Scientist: The target is a MoaD/ThiS family protein from Sphingomonadales, with this sequence: MTDGKEARLQIELCGRLADPCGRVVEIAVPDAGLSVTAMLAALEQTHPALRQPLARGRIRACINEVVAPRDAWVAPGDLVALFPPVSGG

The starting minibinder is: SKAAQKRLKKDMEDLIKDIKALARATGGKASQEQLDAVKFKLSGLILALAEIFGLSKDDVDENLNIAKEAESLHSLKTAAVFLLDKIKDLMAQ

Here is the predicted structure of the unmutated complex.
Amino acid sequence: MTDGKEARLQIELCGRLADPCGRVVEIAVPDAGLSVTAMLAALEQTHPALRQPLARGRIRACINEVVAPRDAWVAPGDLVALFPPVSGG
Amino acid sequence: SKAAQKRLKKDMEDLIKDIKALARATGGKASQEQLDAVKFKLSGLILALAEIFGLSKDDVDENLNIAKEAESLHSLKTAAVFLLDKIKDLMAQ
């Protein structure tokens, strides 16, 4: 039986996304990774104050300095940053 | 104008290349003076983006704050990559 089904992922929250919980948050993620969509859901569950900002949509994720779509895969140890939309409207 | 949009895209691409080169030269540990120079250039491109595409003052301030809050070449490069992606999206409209 193997240890360590879960790992830690640090997520940088840029701009106004940092207001509720600060600039860096950490969540538990599967050791094999997860999609950006699943990552955002996990982030909302562990940090409920982010639910409204994340649910409004149009945020962008960057993984290892590359803009990523919602179905992109995130592995533990990846450098993740979330940005609010350029035009908040 | 389309010419201004193409110039902005190229200038952002060039800044990203410059940040990559600086990261290699410094081992990712740029001095504060070097970081401030990158922030100054990025802020100028954000202002150009705002003028070309008509962003509100609140949107300008939000994007300038992203550049101001960046504390590393990695964070500055990530912000520039994000903004380049947005420039491309806006140009495609």

All structures and binding outcomes here are computed predictions, not experimental measurements.

The first step puts leucine in place of Glu71, a binder loop residue with no steady contact to the target. Can you help me understand its effect on recognition?

Colleague: Predicted recognition suffers, so the starting design remains our reference, the best design so far. The variant has no reliable bound pose, and with no contact to lose, the interface doesn't explain why.

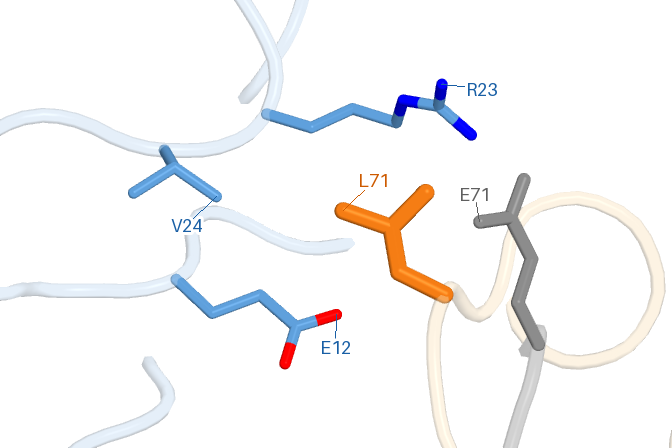
Leucine (orange) in place of the binder's Glu71 (gray), with target residues Glu12, Arg23 and Val24 in blue. These views use one predicted model apiece and draw its polar contacts as dashes; the text follows the consensus of the predictions, so the two can differ.

Scientist: Phe82, on binder helix 4, rests against the target's Arg60, Phe83 and Val86. Is leucine in its place expected to increase affinity?

Colleague: No, a decrease is expected, and the binder's placement becomes uncertain. Leucine is still hydrophobic, but probably cannot cover that patch as a broad, flat ring does.

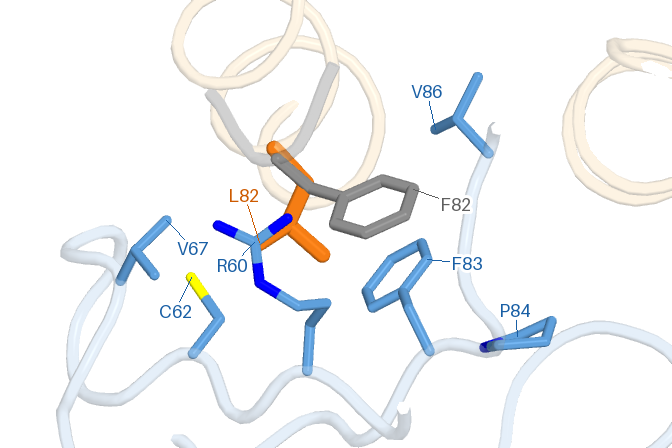
Leucine in place of the binder's Phe82, with target Arg60, Phe83 and Val86.

Scientist: His74, on the same helix, hydrogen-bonds to target Glu65 and lies against it and Leu79. What would you expect with arginine in its place?

Colleague: Expect weaker binding, likely. No convincing complex emerges. Arginine could pair with a glutamate in principle, but may be too long and flexible to reproduce histidine's fit.

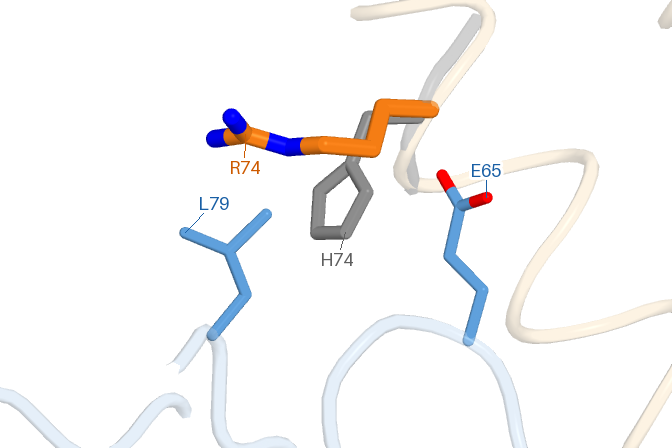
Arginine in place of the binder's His74, with target Glu65 and Leu79.

Scientist: Take alanine in place of the binder's Phe82, the ring against target Arg60, Phe83 and Val86. Is that a poorer binder than the reference?

Colleague: Yes, it is predicted to be poorer, with no dependable pose. Alanine's lone methyl group presumably leaves most of that hydrophobic surface uncovered.

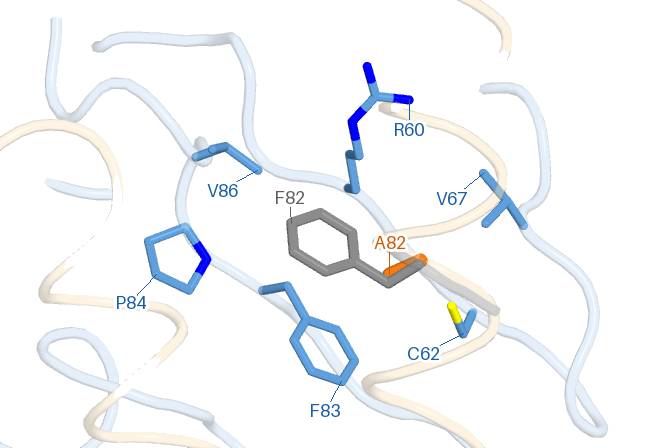
Alanine in place of the binder's Phe82, with target Arg60, Phe83 and Val86.

Scientist: Thr78, on binder helix 4, nestles against target Cys62 and Phe83. Is valine in its place tolerated without loss of affinity?

Colleague: No, computed affinity drops, and the bound arrangement is unclear. The side chains are similar in shape, so threonine's hydroxyl may matter, though its contacts don't show how.

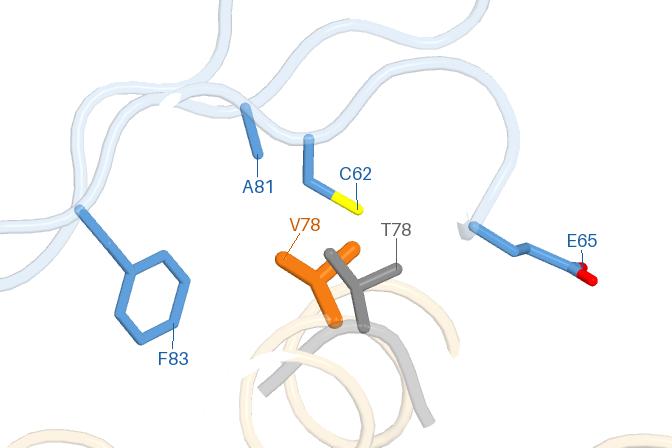
Valine in place of the binder's Thr78, with target Cys62, Glu65, Ala81 and Phe83.

Scientist: Ser75, also on helix 4, only grazes target Glu12. Does threonine in its place compromise binding relative to the reference?

Colleague: Yes, it compromises predicted binding, and no trustworthy pose results. Threonine branches close to the backbone, which helices tend to disfavor; that could matter more than such a faint contact.

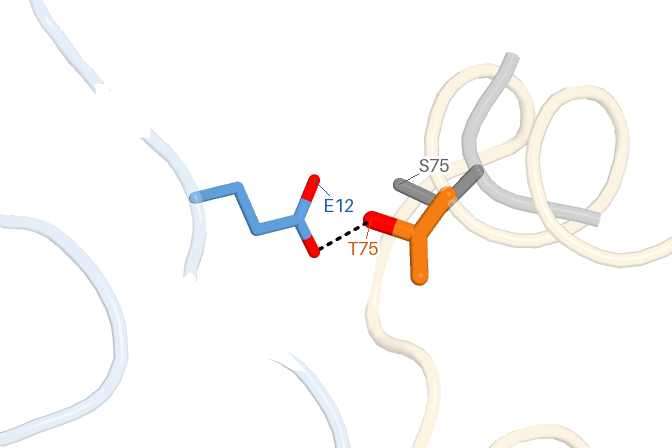
Threonine in place of the binder's Ser75, with target Glu12.

Scientist: I wonder how glutamine in place of Ser75, at that same light contact with target Glu12, affects recognition.

Colleague: Recognition is predicted to improve, and this variant becomes the reference. Gln75 still only brushes Glu12, but contacts shift elsewhere. Binder Leu55 now meets target Val86, while binder Asp59 and Lys86 gain hydrogen bonds to the backbone of target Ser87 and Val86, respectively. Asp59 loses its packing against target Ser87 and its bond to Gly88, and binder Asn63 loses its bond to target Val86. Glutamine suits a helix better than serine or threonine, which may help, but the local contact doesn't explain the gain.

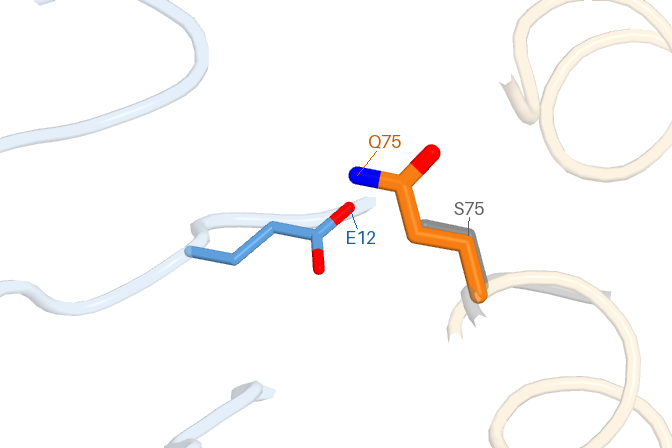
Glutamine in place of the binder's Ser75, with target Glu12.

Scientist: Glu69, on binder helix 3, hydrogen-bonds through its backbone to target Arg23. Is tryptophan in its place expected to increase affinity?

Colleague: No, a decrease from the Gln75 reference is expected, with no well-defined complex. A backbone bond needn't depend on the side chain, so the cause may be added bulk or the loss of negative charge near Arg23.

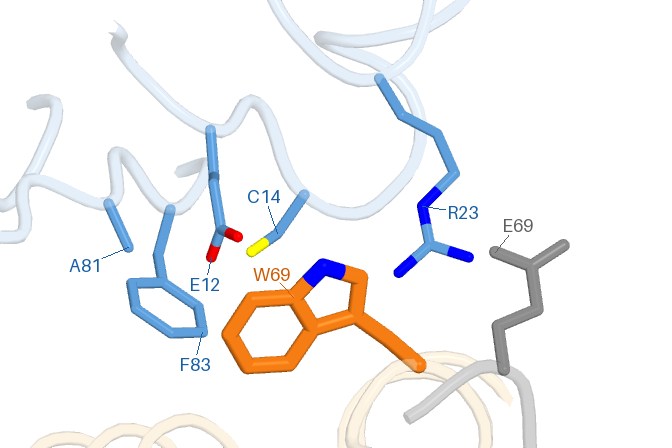
Tryptophan in place of the binder's Glu69, with target Glu12, Cys14, Arg23 and Phe83.

Scientist: Lys77, on binder helix 4, lies along target Glu65 and forms a salt bridge with it. What would you expect from histidine in its place?

Colleague: Expect much weaker binding, likely. The binder cannot be placed with confidence. Histidine is shorter and mostly uncharged at neutral pH, so it probably cannot maintain the salt bridge.

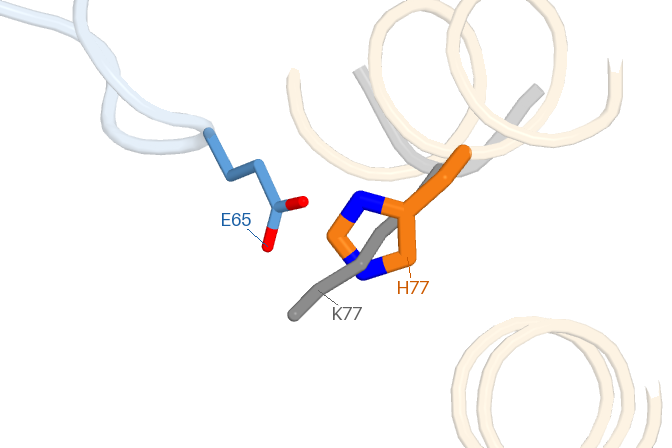
Histidine in place of the binder's Lys77, with target Glu65.

Scientist: The binder's His74 hydrogen-bonds to that same Glu65 and touches target Leu79. Does phenylalanine in its place make a poorer binder than the reference?

Colleague: Yes, a far poorer one in the predictions, with no settled pose. Phenylalanine keeps a ring but lacks histidine's nitrogens, which suggests that this site needs a polar partner for Glu65.

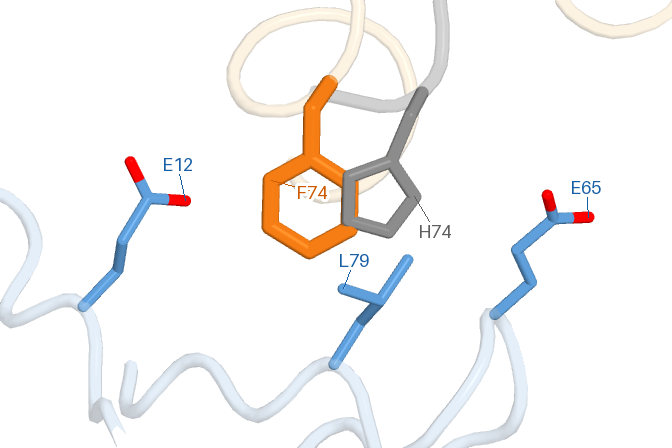
Phenylalanine in place of the binder's His74, with target Glu12, Glu65 and Leu79.

Scientist: Return to the binder's contact with target Arg60, Phe83 and Val86. Is isoleucine in place of Phe82 tolerated without loss of affinity?

Colleague: No, modelled affinity falls sharply, and the binding geometry is unresolved. Leucine, alanine and isoleucine all fall short, so the aromatic ring's size and shape seem to matter beyond hydrophobicity alone.

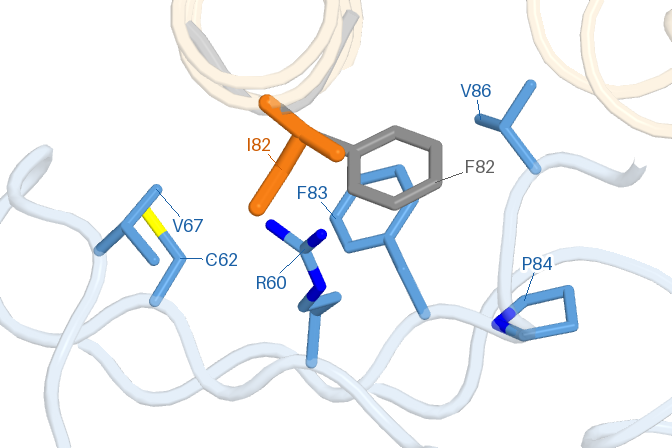
Isoleucine in place of the binder's Phe82, with target Arg60, Phe83 and Val86.

Scientist: Asp85, on binder helix 4, forms a salt bridge with target Arg60 and touches Val67. Does alanine in its place compromise binding?

Colleague: Yes, predicted binding is weaker than the reference's, and no reliable pose appears. Alanine has no charge to offer Arg60, which is the likely cost.

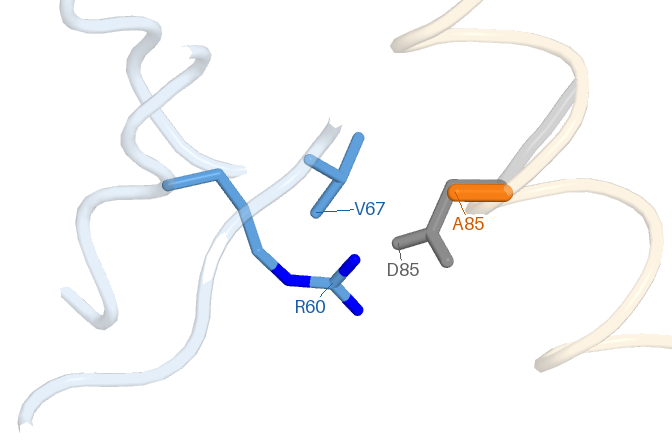
Alanine in place of the binder's Asp85, with target Arg60 and Val67.

Scientist: Help me understand tyrosine in place of the binder's His74, the partner of target Glu65 and Leu79. What happens to recognition?

Colleague: Computed recognition suffers, and the complex is again uncertain. Tyrosine can donate a hydrogen bond, but from much farther out. Taken with arginine and phenylalanine, it suggests that histidine fits by being both compact and polar.

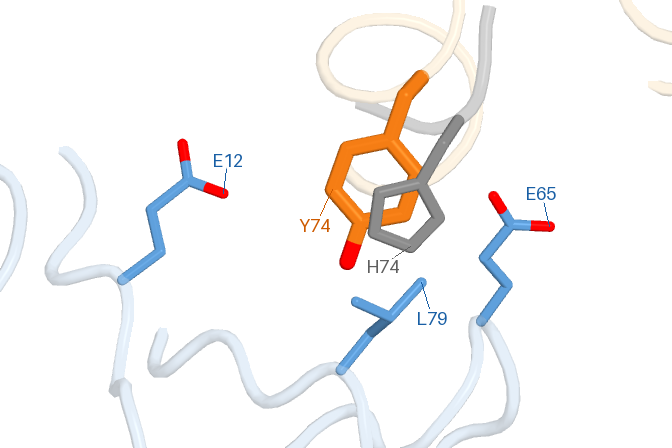
Tyrosine in place of the binder's His74, with target Glu12, Glu65 and Leu79.

Scientist: Glu62, on binder helix 3, sits against target Gly15 and Arg16, making a salt bridge with that arginine and a hydrogen bond to its backbone. Is tyrosine in place of Glu62 expected to increase affinity?

Colleague: No, a large decrease is expected, with no credible bound arrangement. A bulky neutral ring probably cannot replace a carboxylate that engages both the charge and the backbone of Arg16.

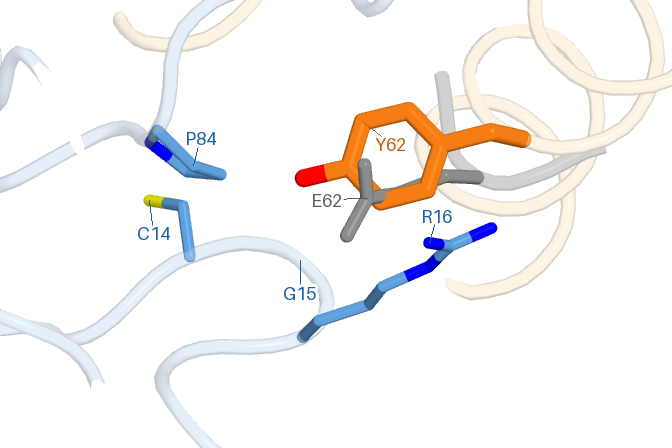
Tyrosine in place of the binder's Glu62, with target Gly15, Arg16 and Pro84.

Scientist: Lys86, on binder helix 4, touches the target's Val86 and hydrogen-bonds to its backbone. What would you expect from glutamate in place of Lys86?

Colleague: Expect much stronger binding, probably. This mutation joins Gln75 in the new reference. Glu86 keeps those interactions, lies against target Arg60 and Pro85, and forms a salt bridge with Arg60. Lysine sat near that arginine in the starting design, so attraction plausibly replaces repulsion.

Elsewhere, target Val86 gains contact with binder Leu49 and loses it with Leu55 and Asp59. Asp59 settles against target Ser87, and its hydrogen bond to the target backbone moves from Ser87 to Gly88.

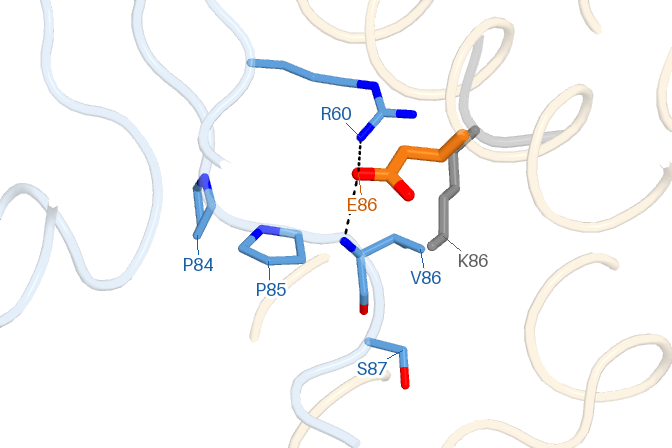
Glutamate in place of the binder's Lys86, with target Arg60, Pro85 and Val86.

Scientist: Leu55, in a binder loop, now only skims target Val86 and Ser87. Does valine in its place make a poorer binder than the reference?

Colleague: Yes, it is modelled as poorer, so leucine stays. Val55 hardly reaches target Val86. Binder Asp59 and Glu69 gain salt bridges to target Arg16 and Arg23, respectively, but binder Leu49 loses contact with target Val86, and binder Phe82 with target Pro84. The shorter side chain may loosen packing more than the new charge pairs can offset.

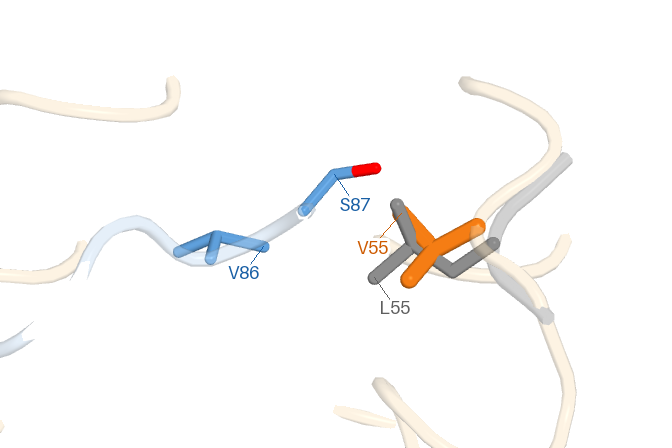
Valine in place of the binder's Leu55, with target Val86 and Ser87.

Scientist: The binder's Glu86 touches target Arg60, Pro85 and Val86, with a salt bridge to the arginine and a hydrogen bond to the valine's backbone. Is valine in place of Glu86 tolerated without loss of affinity?

Colleague: Yes, and predicted affinity even improves, making this the reference. The new valine rests against target Arg60 and Val86 without either polar interaction. The backbones of binder Phe53 and Gly54 now hydrogen-bond to that of target Gly89. Binder Leu55 replaces Leu49 against target Val86, and binder Asp59 loses its packing against target Ser87 and its bond to Gly88.

Both glutamate and valine outdo lysine, so removing positive charge near Arg60 may matter more than making a salt bridge. Valine's further advantage could come from nonpolar packing or the new bonds to the target's tail.

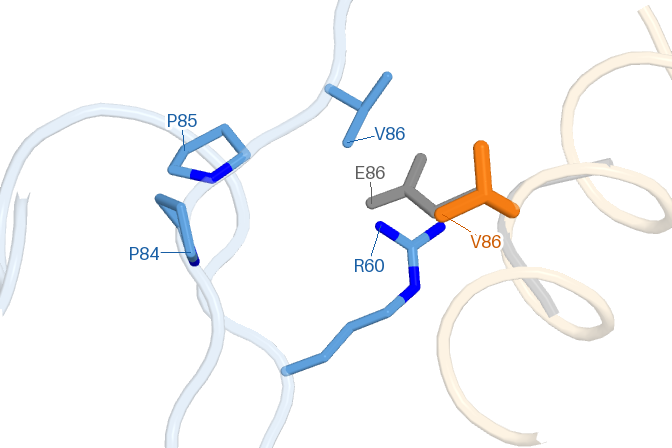
Valine in place of the binder's Glu86, with target Arg60, Pro85 and Val86.

Scientist: Which design is best overall?

Colleague: The one with glutamine in place of Ser75 and valine in place of Lys86. It is predicted to bind far better than the start, with a confidently modelled interface in which Gln75 now hydrogen-bonds to target Glu12. Its sequence is: SKAAQKRLKKDMEDLIKDIKALARATGGKASQEQLDAVKFKLSGLILALAEIFGLSKDDVDENLNIAKEAESLHQLKTAAVFLLDVIKDLMAQ

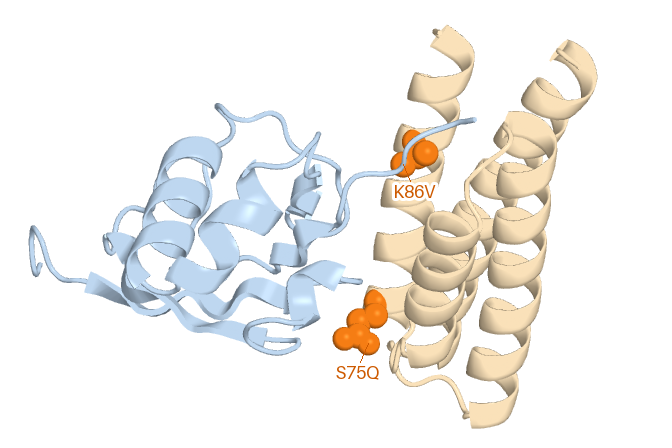
The whole final complex, with the target pale blue, the binder pale orange, and the binder's Gln75 and Val86 side chains as orange spheres.

Scientist: What does this target want from a binder?

Colleague: The predictions favor a hydrophobic centre surrounded by matched polar groups, mostly on binder helices 3 and 4. Binder Ile66, Thr78 and Phe82 gather around target Phe83, with threonine preferred over valine at 78 and the aromatic ring over every replacement tried at 82.

Around them, target Arg16 takes an acid at binder position 62, and target Arg58 and Arg60 take acids at 85 and 89. Target Glu65 favors a compact, polar histidine at 74 and a positive lysine at 77, while glutamine at 75 reaches target Glu12. Along the target's C-terminal tail, the predictions favor valine at binder position 86 and leucine at 55, accompanied by hydrogen bonds from binder Asp59 and the backbone at 53 and 54.

They argue against lysine near target Arg60, removing the charges at binder positions 62, 77 or 85, enlarging His74, or shrinking Phe82 or Leu55. Even positions with little side-chain contact call for care: tryptophan at 69, leucine at 71 and threonine at 75 all weaken predicted binding.